Tuning a minibinder against an NlpC/P60 domain

The starting design is a 65-residue helical minibinder, set against an NlpC/P60 domain-containing protein from Actinomycetes. Every structure and outcome here is a computed prediction, with no laboratory measurement behind it.

Target sequence: MPATPRTLRTCALALAGLGLSASTLTALPAAAADGDPGSATTTTTATKTTTKTTTKRTAKRTAARRVSSRVLSARDIAMRQRGDAYAYGAAGPHRFDCSGLIRYSYARAGFDVPRTSRAQAGHTRRIAKKNMRAGDLMFFYGSGGVYHAGIFLRWSKGHALMLHSPGSGQRVRISAPWTSQWFGGTLRRR

Starting binder: MELEEKLEELEEELKEISKEFKEFLAKNPDFDNDDPRFDNSEVYKRFSELYEEYNELMDEYLEDE

The two are predicted to dock like this:
């Protein structure tokens, strides 16, 4: 039998198209006062460069904090799904497979994450286990690639506790992994 | 002590079942672990039962945090 991999056509139709059409690109005009440059052109240039660099670094940190807050919001949304049953192919609001729980929760926090665990792994930035923070994702793998995913919560007595939808007959819950064969992925900025 | 020993025992059993599952998949490359036939498989039923017990004992073990 020519079996197609399970990645085929399960949910390519789930365009959670929440038409967010807010394109507000407002270029701030640089209101430069015409000062006399003869006294300290280098100082003025250095001051302007330093101020511009500091402002850009501050804006970058603000954006990173906003992403981190969204990651924690996604984790909180997913935590509210505890007790919901597993269902293959489901992505909410009351039934979930492993990647469906992630898809549902992270989309509601403003992330455009893909549907399958394999695609989610490729979508996130890989991070070392020691750098995992709450809301980062755990991807379980075998010889066939990624087959399961969970949401990292914290280390507890050497175990990486996660929120996940474990499988048929089970419910969304907090668990320790049954294997060390997993890797981390994050949606957070560097 | 007794709890930690039981957890270690369950971890070893889960490791063995995971090995059986990987061997099963190697012999059945067209099998999808999300396939409903897998949900009724002996391998999954054993895994599911052991993992539920493991989760219950792990919850107890971590309670002191």
């Amino acid at each position: 039998m020519p079996a197609t991999p399970r990645t085929l056509r399960t949910c390519a139709l789930a365009l959670a198209g929440l038409g967010l059409s807010a394109s507000t690109l407002t270029a701030l005009p640089a209101a430069a006062a015409d000062g006399d440059p003869g006294s300290a052109t280098t100082t003025t240039t250095a001051t302007k460069t330093t101020t511009k660099t500091t402002t850009k670094r501050t804006a970058k940190r603000t954006a990173a904090r906003r992403v981190s807050s969204r990651v924690l919001s996604a984790r909180d949304i997913a935590m509210r799904q505890r007790g919901d049953a597993y269902a293959y192919g489901a992505a909410g609001p009351h039934r979930f497979d492993c990647s469906g729980l992630i898809r549902y929760s992270y989309a509601r926090a403003g992330f455009d994450v893909p549907r399958t665990s394999r695609a989610q792994a490729g979508h996130t930035r890989r991070i070392a286990k020691k750098n995992m923070r709450a809301g980062d994702l755990m991807f379980f793998y075998g010889s066939g690639g990624v087959y399961h995913a969970g949401i990292f919560l914290r280390w507890s007595k050497g175990h990486a506790l996660m929120l996940h939808s474990p499988g048929s007959g089970q419910r969304v819950r907090i668990s320790a992994p049954w294997t060390s064969q997993w890797f981390g992925g994050t949606l957070r900025r560097r | 002590m007794e709890l930690e020993e039981k957890l270690e025992e369950l971890e070893e059993e889960l490791k063995e079942i995971s090995k059986e599952f990987k061997e099963f998949l190697a012999k059945n490359p067209d099998f999808d672990n999300d396939d409903p036939r897998f949900d009724n498989s002996e391998v999954y039923k054993r895994f599911s039962e052991l993992y539920e017990e493991y989760n219950e004992l792990m919850d107890e073990y971590l309670e002191d945090e």

The binder lays its third helix along the target. Its Phe47 and Tyr51 rest on the target's Trp178, Met58 on His159 and Ala176, and Leu62 on Ser156, Lys157 and Leu161, while Asp59 forms a salt bridge with Arg173. The binder's loop residues Asp32 and Asp34 pair with the target's Arg6, and its Asp39 and Tyr44 hydrogen-bond to Ser168. Each step makes one mutation in the incumbent, the best design so far.

Is mutating aspartate 34 to asparagine likely to harm binding? No, it is predicted to be neutral, so the incumbent stays. This loop residue gives up its salt bridge to the target's Arg6 but, in a shifted pose, packs on Tyr86 as well as Tyr88. The binder's hold on Ser168 loosens, and gains and losses may cancel.

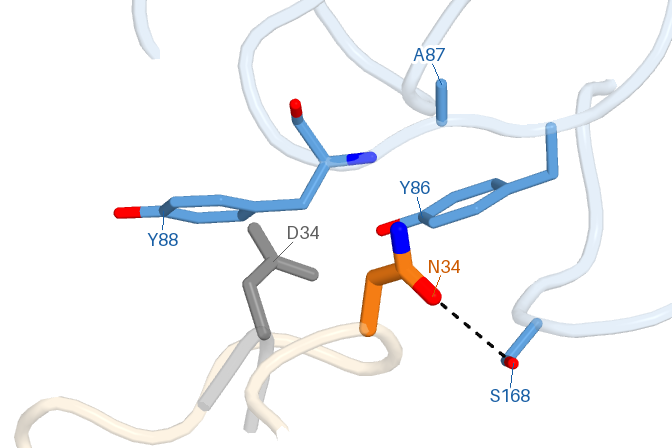
Aspartate 34 to asparagine near the target's Tyr86 and Tyr88, with the old binder overlaid on the new pose, the old side chain gray, the new one orange and target residues blue. In every panel, a dashed line is a polar contact in that particular model; only those that persist from model to model count as bonds in the text.

Is the aspartate 39 to glutamine variant likely to gain or lose affinity? It is likely to gain, and it becomes the incumbent. In the second helix, aspartate touches only the target's Ser168. The longer, neutral glutamine hydrogen-bonds to both Tyr86 and the Ser168 backbone. The pose shifts, bringing binder Lys22 to the target's Gln181 and binder Asn33 to Tyr147, which may also help.

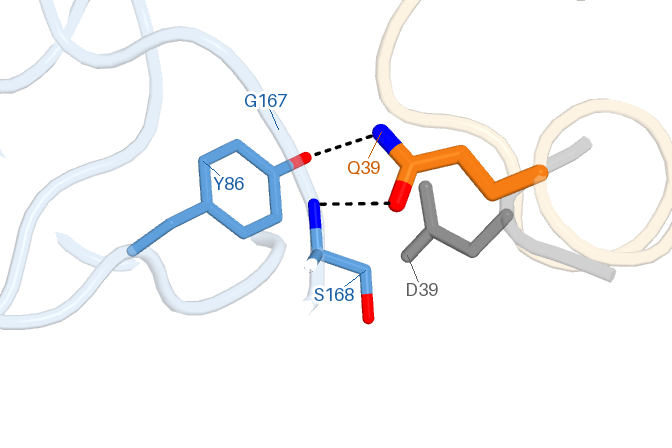
Aspartate 39 to glutamine by the target's Tyr86 and Ser168, with the old binder overlaid on the new pose.

Does glutamate 4 to threonine improve binding, or is it a liability? Neither, in the prediction, and it is set aside. This first-helix position makes no lasting target contact with either side chain.

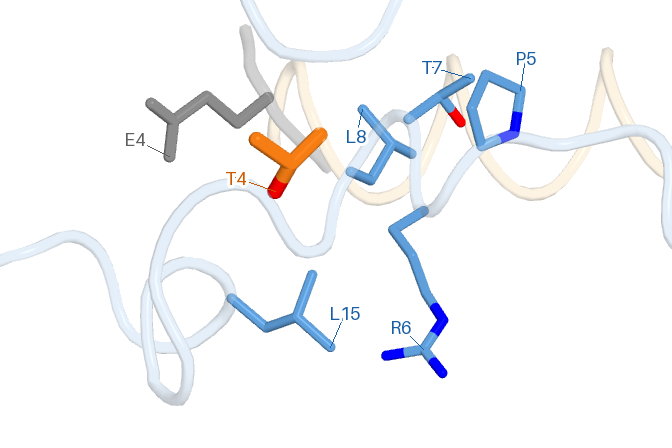
Glutamate 4 to threonine, shown with the target's Pro5, Arg6 and Thr7.

Is aspartate 34 to tyrosine likely to be harmful? Yes, binding is predicted to weaken, and the incumbent stays. The binder's aspartate now hydrogen-bonds to the target's Tyr86 and nestles against Tyr88 and Asp97. Tyrosine packs on Tyr88 and Cys98 but loses that bond as the pose moves, suggesting the ring is too bulky.

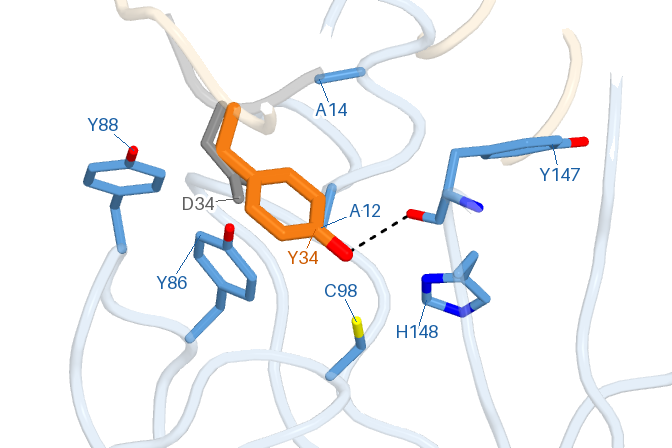
Aspartate 34 to tyrosine near the target's Tyr86, Tyr88 and Cys98, with the old binder overlaid on the new pose.

Will phenylalanine 47 to tryptophan gain or lose affinity? Probably neither, so phenylalanine remains. Both rings pack on the target's Trp178, and although binder Tyr44 picks up contacts with Gly167 and Ser168, the larger ring brings no clear advantage.

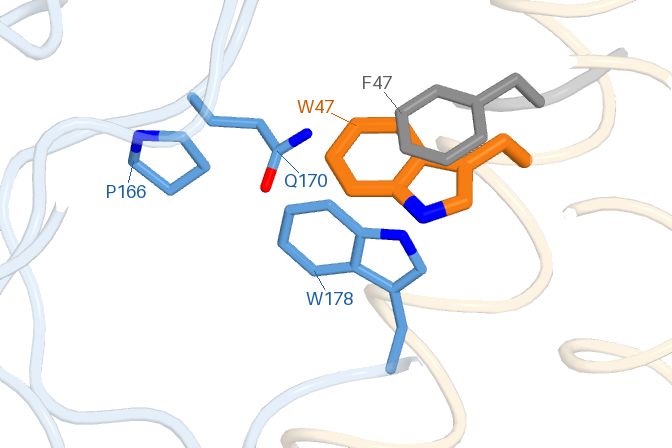
Phenylalanine 47 to tryptophan beside the target's Trp178.

Does methionine 58 to glutamate help, or is it a liability? It is a severe predicted liability and is dropped. Methionine packs on the target's His159 and Ala176, whereas the glutamate variant cannot be placed on the target with confidence. Burying a charge in this packed spot is a plausible cause.

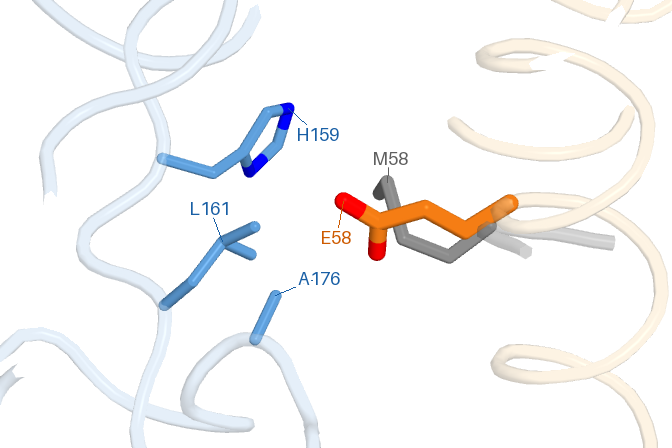
Methionine 58 to glutamate near the target's His159 and Ala176, with the variant overlaid on the earlier pose.

Is asparagine 33 to methionine likely to harm binding? No, it is predicted to help greatly, and it joins Gln39 in the incumbent. This loop position keeps its backbone hydrogen bond with the target's Tyr147 and trades a hydrogen bond to His148 for packing on His148 and Trp178. A flexible, nonpolar chain seems to suit these rings. Next door, binder Asp32 settles on Tyr147, and Asp34 gains hydrogen bonds to Tyr86 and Cys98.

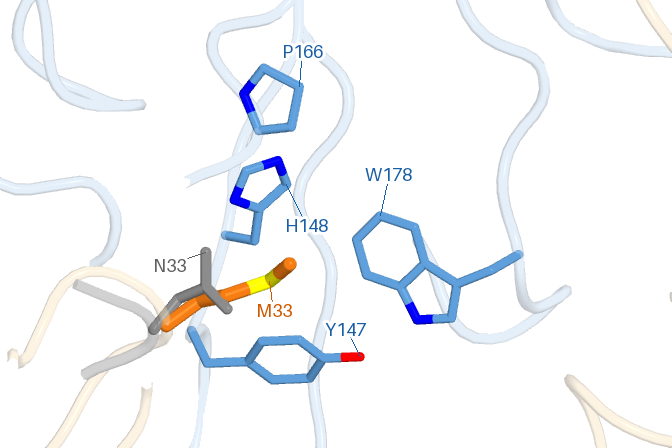
Asparagine 33 to methionine among the target's Tyr147, His148 and Trp178.

In this new setting, does aspartate 34 to asparagine gain or lose affinity? It is expected to lose a great deal, so aspartate stays. Asparagine keeps the hydrogen bonds and removes a like-charge pairing with the target's Asp97, yet the pose shifts and packing on Tyr86 and Cys98 disappears. The same mutation is neutral in the starting design, so the loop may have become more demanding in its new seat.

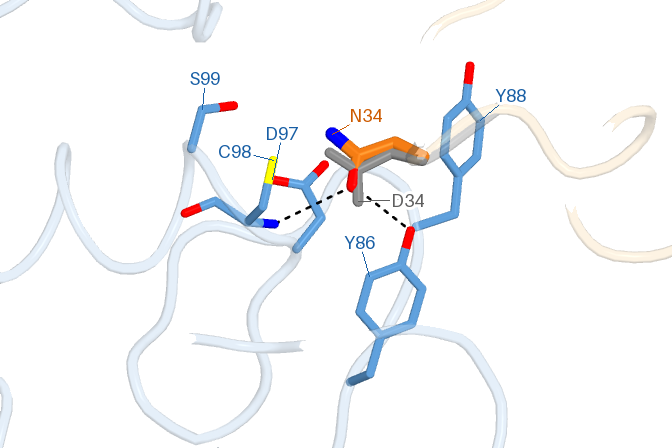
Aspartate 34 to asparagine among the target's Tyr86, Asp97 and Cys98.

Is phenylalanine 47 to leucine an improvement or a liability? It is a large predicted liability and is not kept. Leucine falls out of contact with the target's Trp178, the pose shifts, and binder Leu14 and Phe21 lose that ring too. Since tryptophan is tolerated, position 47 appears to need a large aromatic side chain.

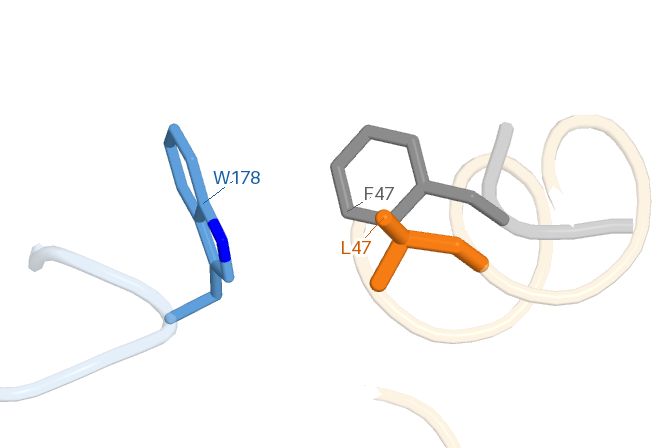
Phenylalanine 47 to leucine, shown with the target's Trp178.

Is aspartate 34 to lysine likely to be harmful? Yes, very much so in the prediction, and the incumbent stands. Lysine forms a salt bridge with the target's Asp97, but it approaches the positive Arg115 and loses the hydrogen bonds to Tyr86 and Cys98. Binder Leu25 and Asp32 also leave Tyr147. Local fit seems to outweigh a matched charge.

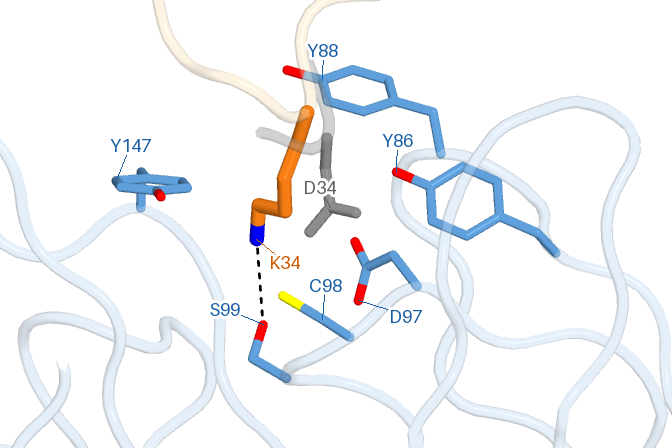
Aspartate 34 to lysine among the target's Tyr86, Asp97 and Ser99.

Is the aspartate 35 to asparagine variant likely to gain or lose affinity? It is likely to lose heavily and is discarded. Either loop side chain only grazes the target's Tyr88, so direct contacts do not explain this. Binder Phe21 leaves Trp178 and Gln39 leaves Gly167, hinting at an indirect effect.

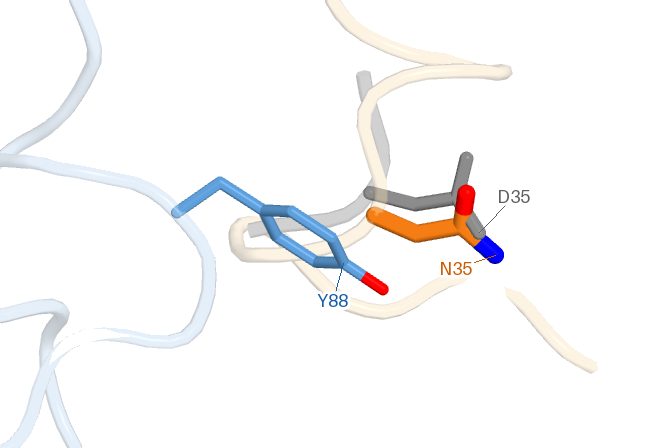
Aspartate 35 to asparagine near the target's Tyr88.

Does methionine 33 to arginine improve binding, or is it a liability? It is a major predicted liability, so methionine stays. Arginine packs on the same target rings and hydrogen-bonds to the Pro166 backbone, but the backbone bond with Tyr147 is lost. Like asparagine, it may be too polar for this aromatic niche.

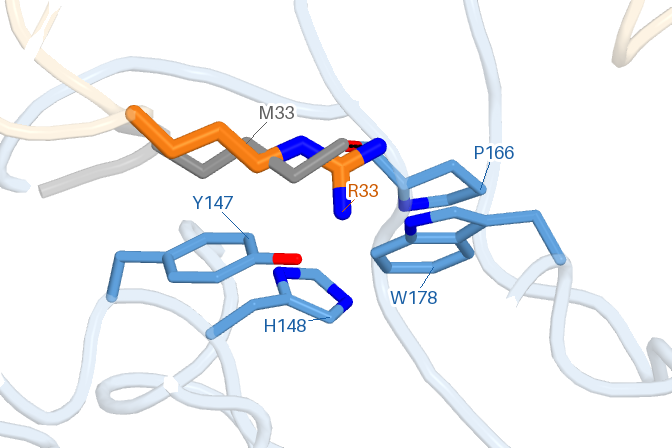
Methionine 33 to arginine among the target's Tyr147, His148, Pro166 and Trp178.

Is glutamate 52 to isoleucine likely to harm binding? No, it is probably neutral, and the incumbent is unchanged. Both side chains pack on the target's Gln170 from the third helix, and binder Ser48 loses its hydrogen bond to that residue at no evident cost.

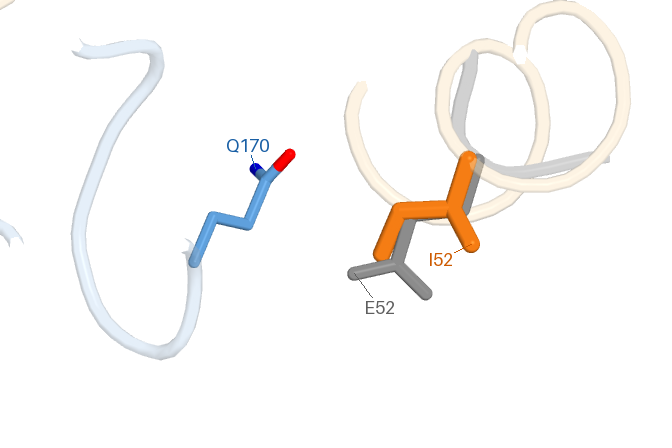
Glutamate 52 to isoleucine beside the target's Gln170.

Will aspartate 32 to methionine gain or lose affinity? A steep loss is expected, and it is not adopted. Methionine keeps the packing on the target's Tyr147 and adds Arg118, but binder Asp34 loses a hydrogen bond to Tyr86 and its packing on Cys98. Aspartate may help hold the loop in shape.

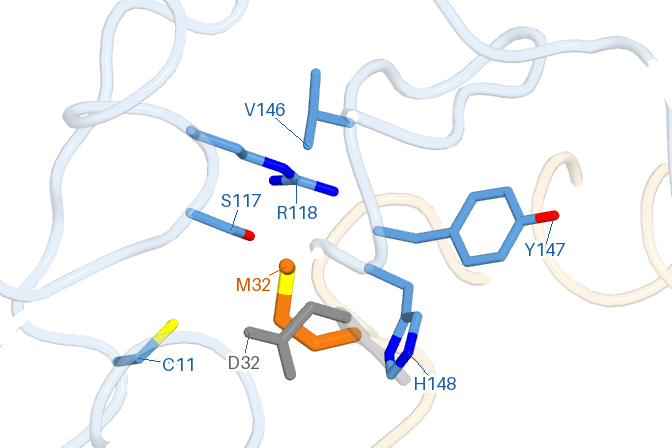
Aspartate 32 to methionine near the target's Arg118 and Tyr147.

Does glutamine 39 to lysine help, or is it a liability? It is a large predicted liability, so glutamine remains. Lysine still packs on the target's Tyr86 but loses Gly167 and the hydrogen bonds to Tyr86 and Ser168. An amide can both donate and accept hydrogen bonds, which may be why lysine's length is not enough.

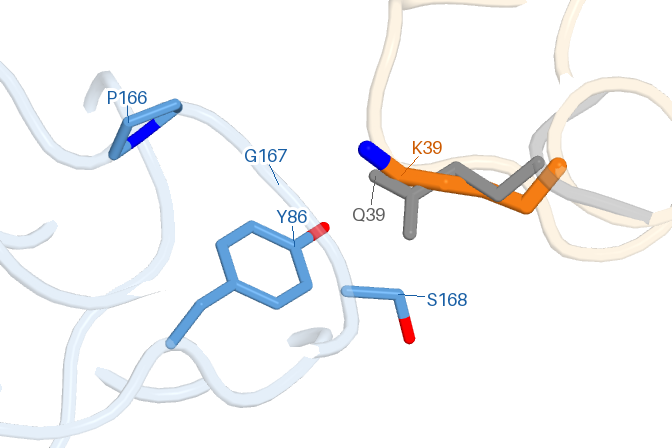
Glutamine 39 to lysine by the target's Tyr86, Gly167 and Ser168.

Is glutamate 11 to isoleucine likely to be harmful? Yes, predicted binding falls, and the mutation is dropped. In the first helix, glutamate only brushes the target's His159, while isoleucine packs on Trp178. That added contact leaves the decline unexplained.

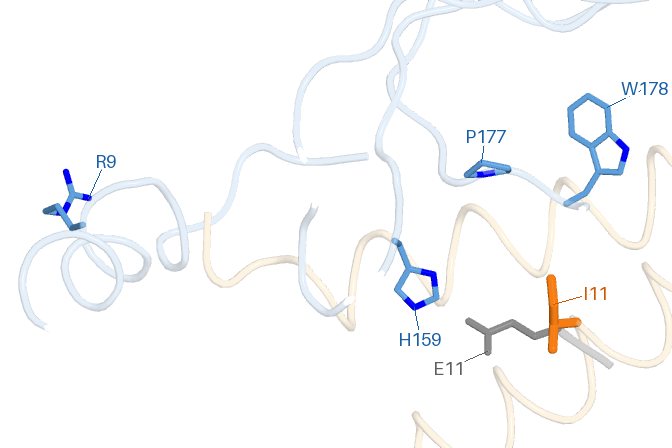
Glutamate 11 to isoleucine near the target's His159 and Trp178.

Does the leucine 62 to asparagine variant gain or lose affinity? Affinity probably holds, and leucine stays. Packing on the target's Ser156, Lys157 and Leu161 gives way to a hydrogen bond with Ser156, and binder Glu11 gains one with His159. The exchange appears roughly even.

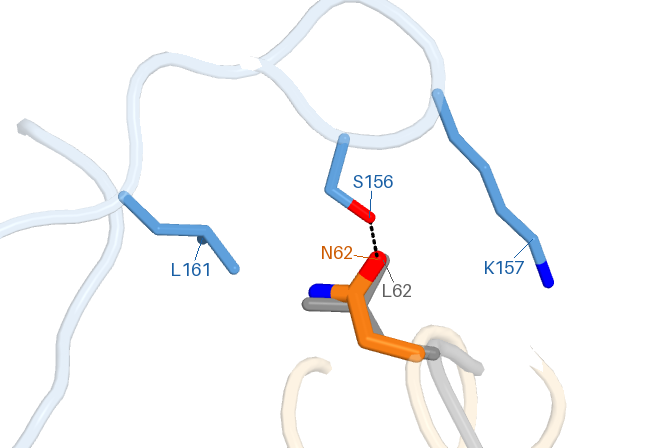
Leucine 62 to asparagine by the target's Ser156, Lys157 and Leu161.

Is phenylalanine 21 to methionine an improvement or a liability? It improves predicted binding and becomes the incumbent. Phenylalanine packs on the target's Trp178 from the first helix, whereas methionine only skims Trp178 and Tyr147. Binder Lys22 gains packing on Gly142, so the slimmer side chain may let the helix settle, though the contacts alone do not establish this.

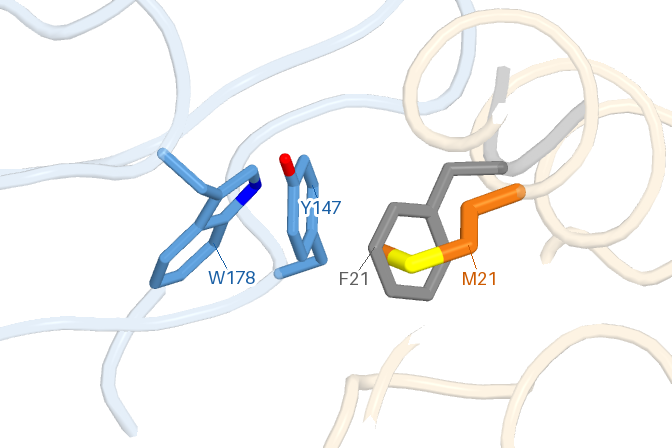
Phenylalanine 21 to methionine near the target's Tyr147 and Trp178.

The best design overall carries Met21, Met33 and Gln39. It is predicted to bind far better than the starting design, and its interface is modelled with confidence.

Final binder: MELEEKLEELEEELKEISKEMKEFLAKNPDFDMDDPRFQNSEVYKRFSELYEEYNELMDEYLEDE

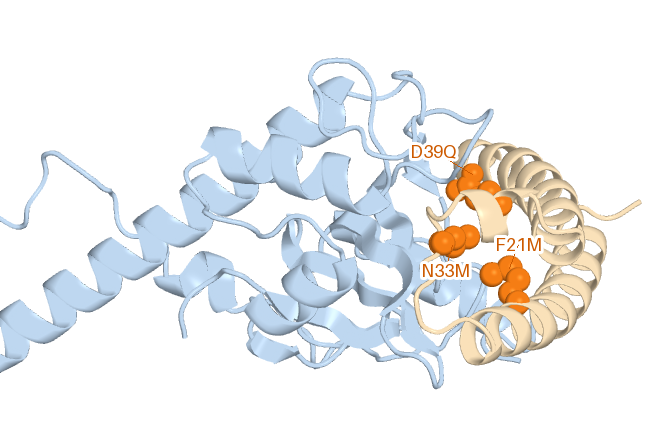
The final complex, with the target pale blue, the binder pale orange and the side chains that differ from the start as orange spheres.

The predictions favor a binder that surrounds the target's Trp178 and Tyr147 with nonpolar side chains: a large aromatic at position 47, methionine at 33 and, at the edge of this patch, methionine over phenylalanine at 21. They also favor methionine over an acid at 58, against His159 and Ala176. Binder Tyr51, Asn55 and Asp59 contact the target's strand and loop around Arg173 and Ala176 in both the first and final designs, though no step tests them.

Around the target's Tyr86, the predictions favor precise polar contacts, with glutamine at binder position 39 reaching across to Ser168 and aspartates retained at 32, 34 and 35. Positions 4, 52 and 62 tolerate the changes tried. The predictions argue against positive charges at 33, 34 or 39, leucine at 47, isoleucine at 11, and replacing a loop aspartate merely because its charge looks mismatched or its contacts look sparse.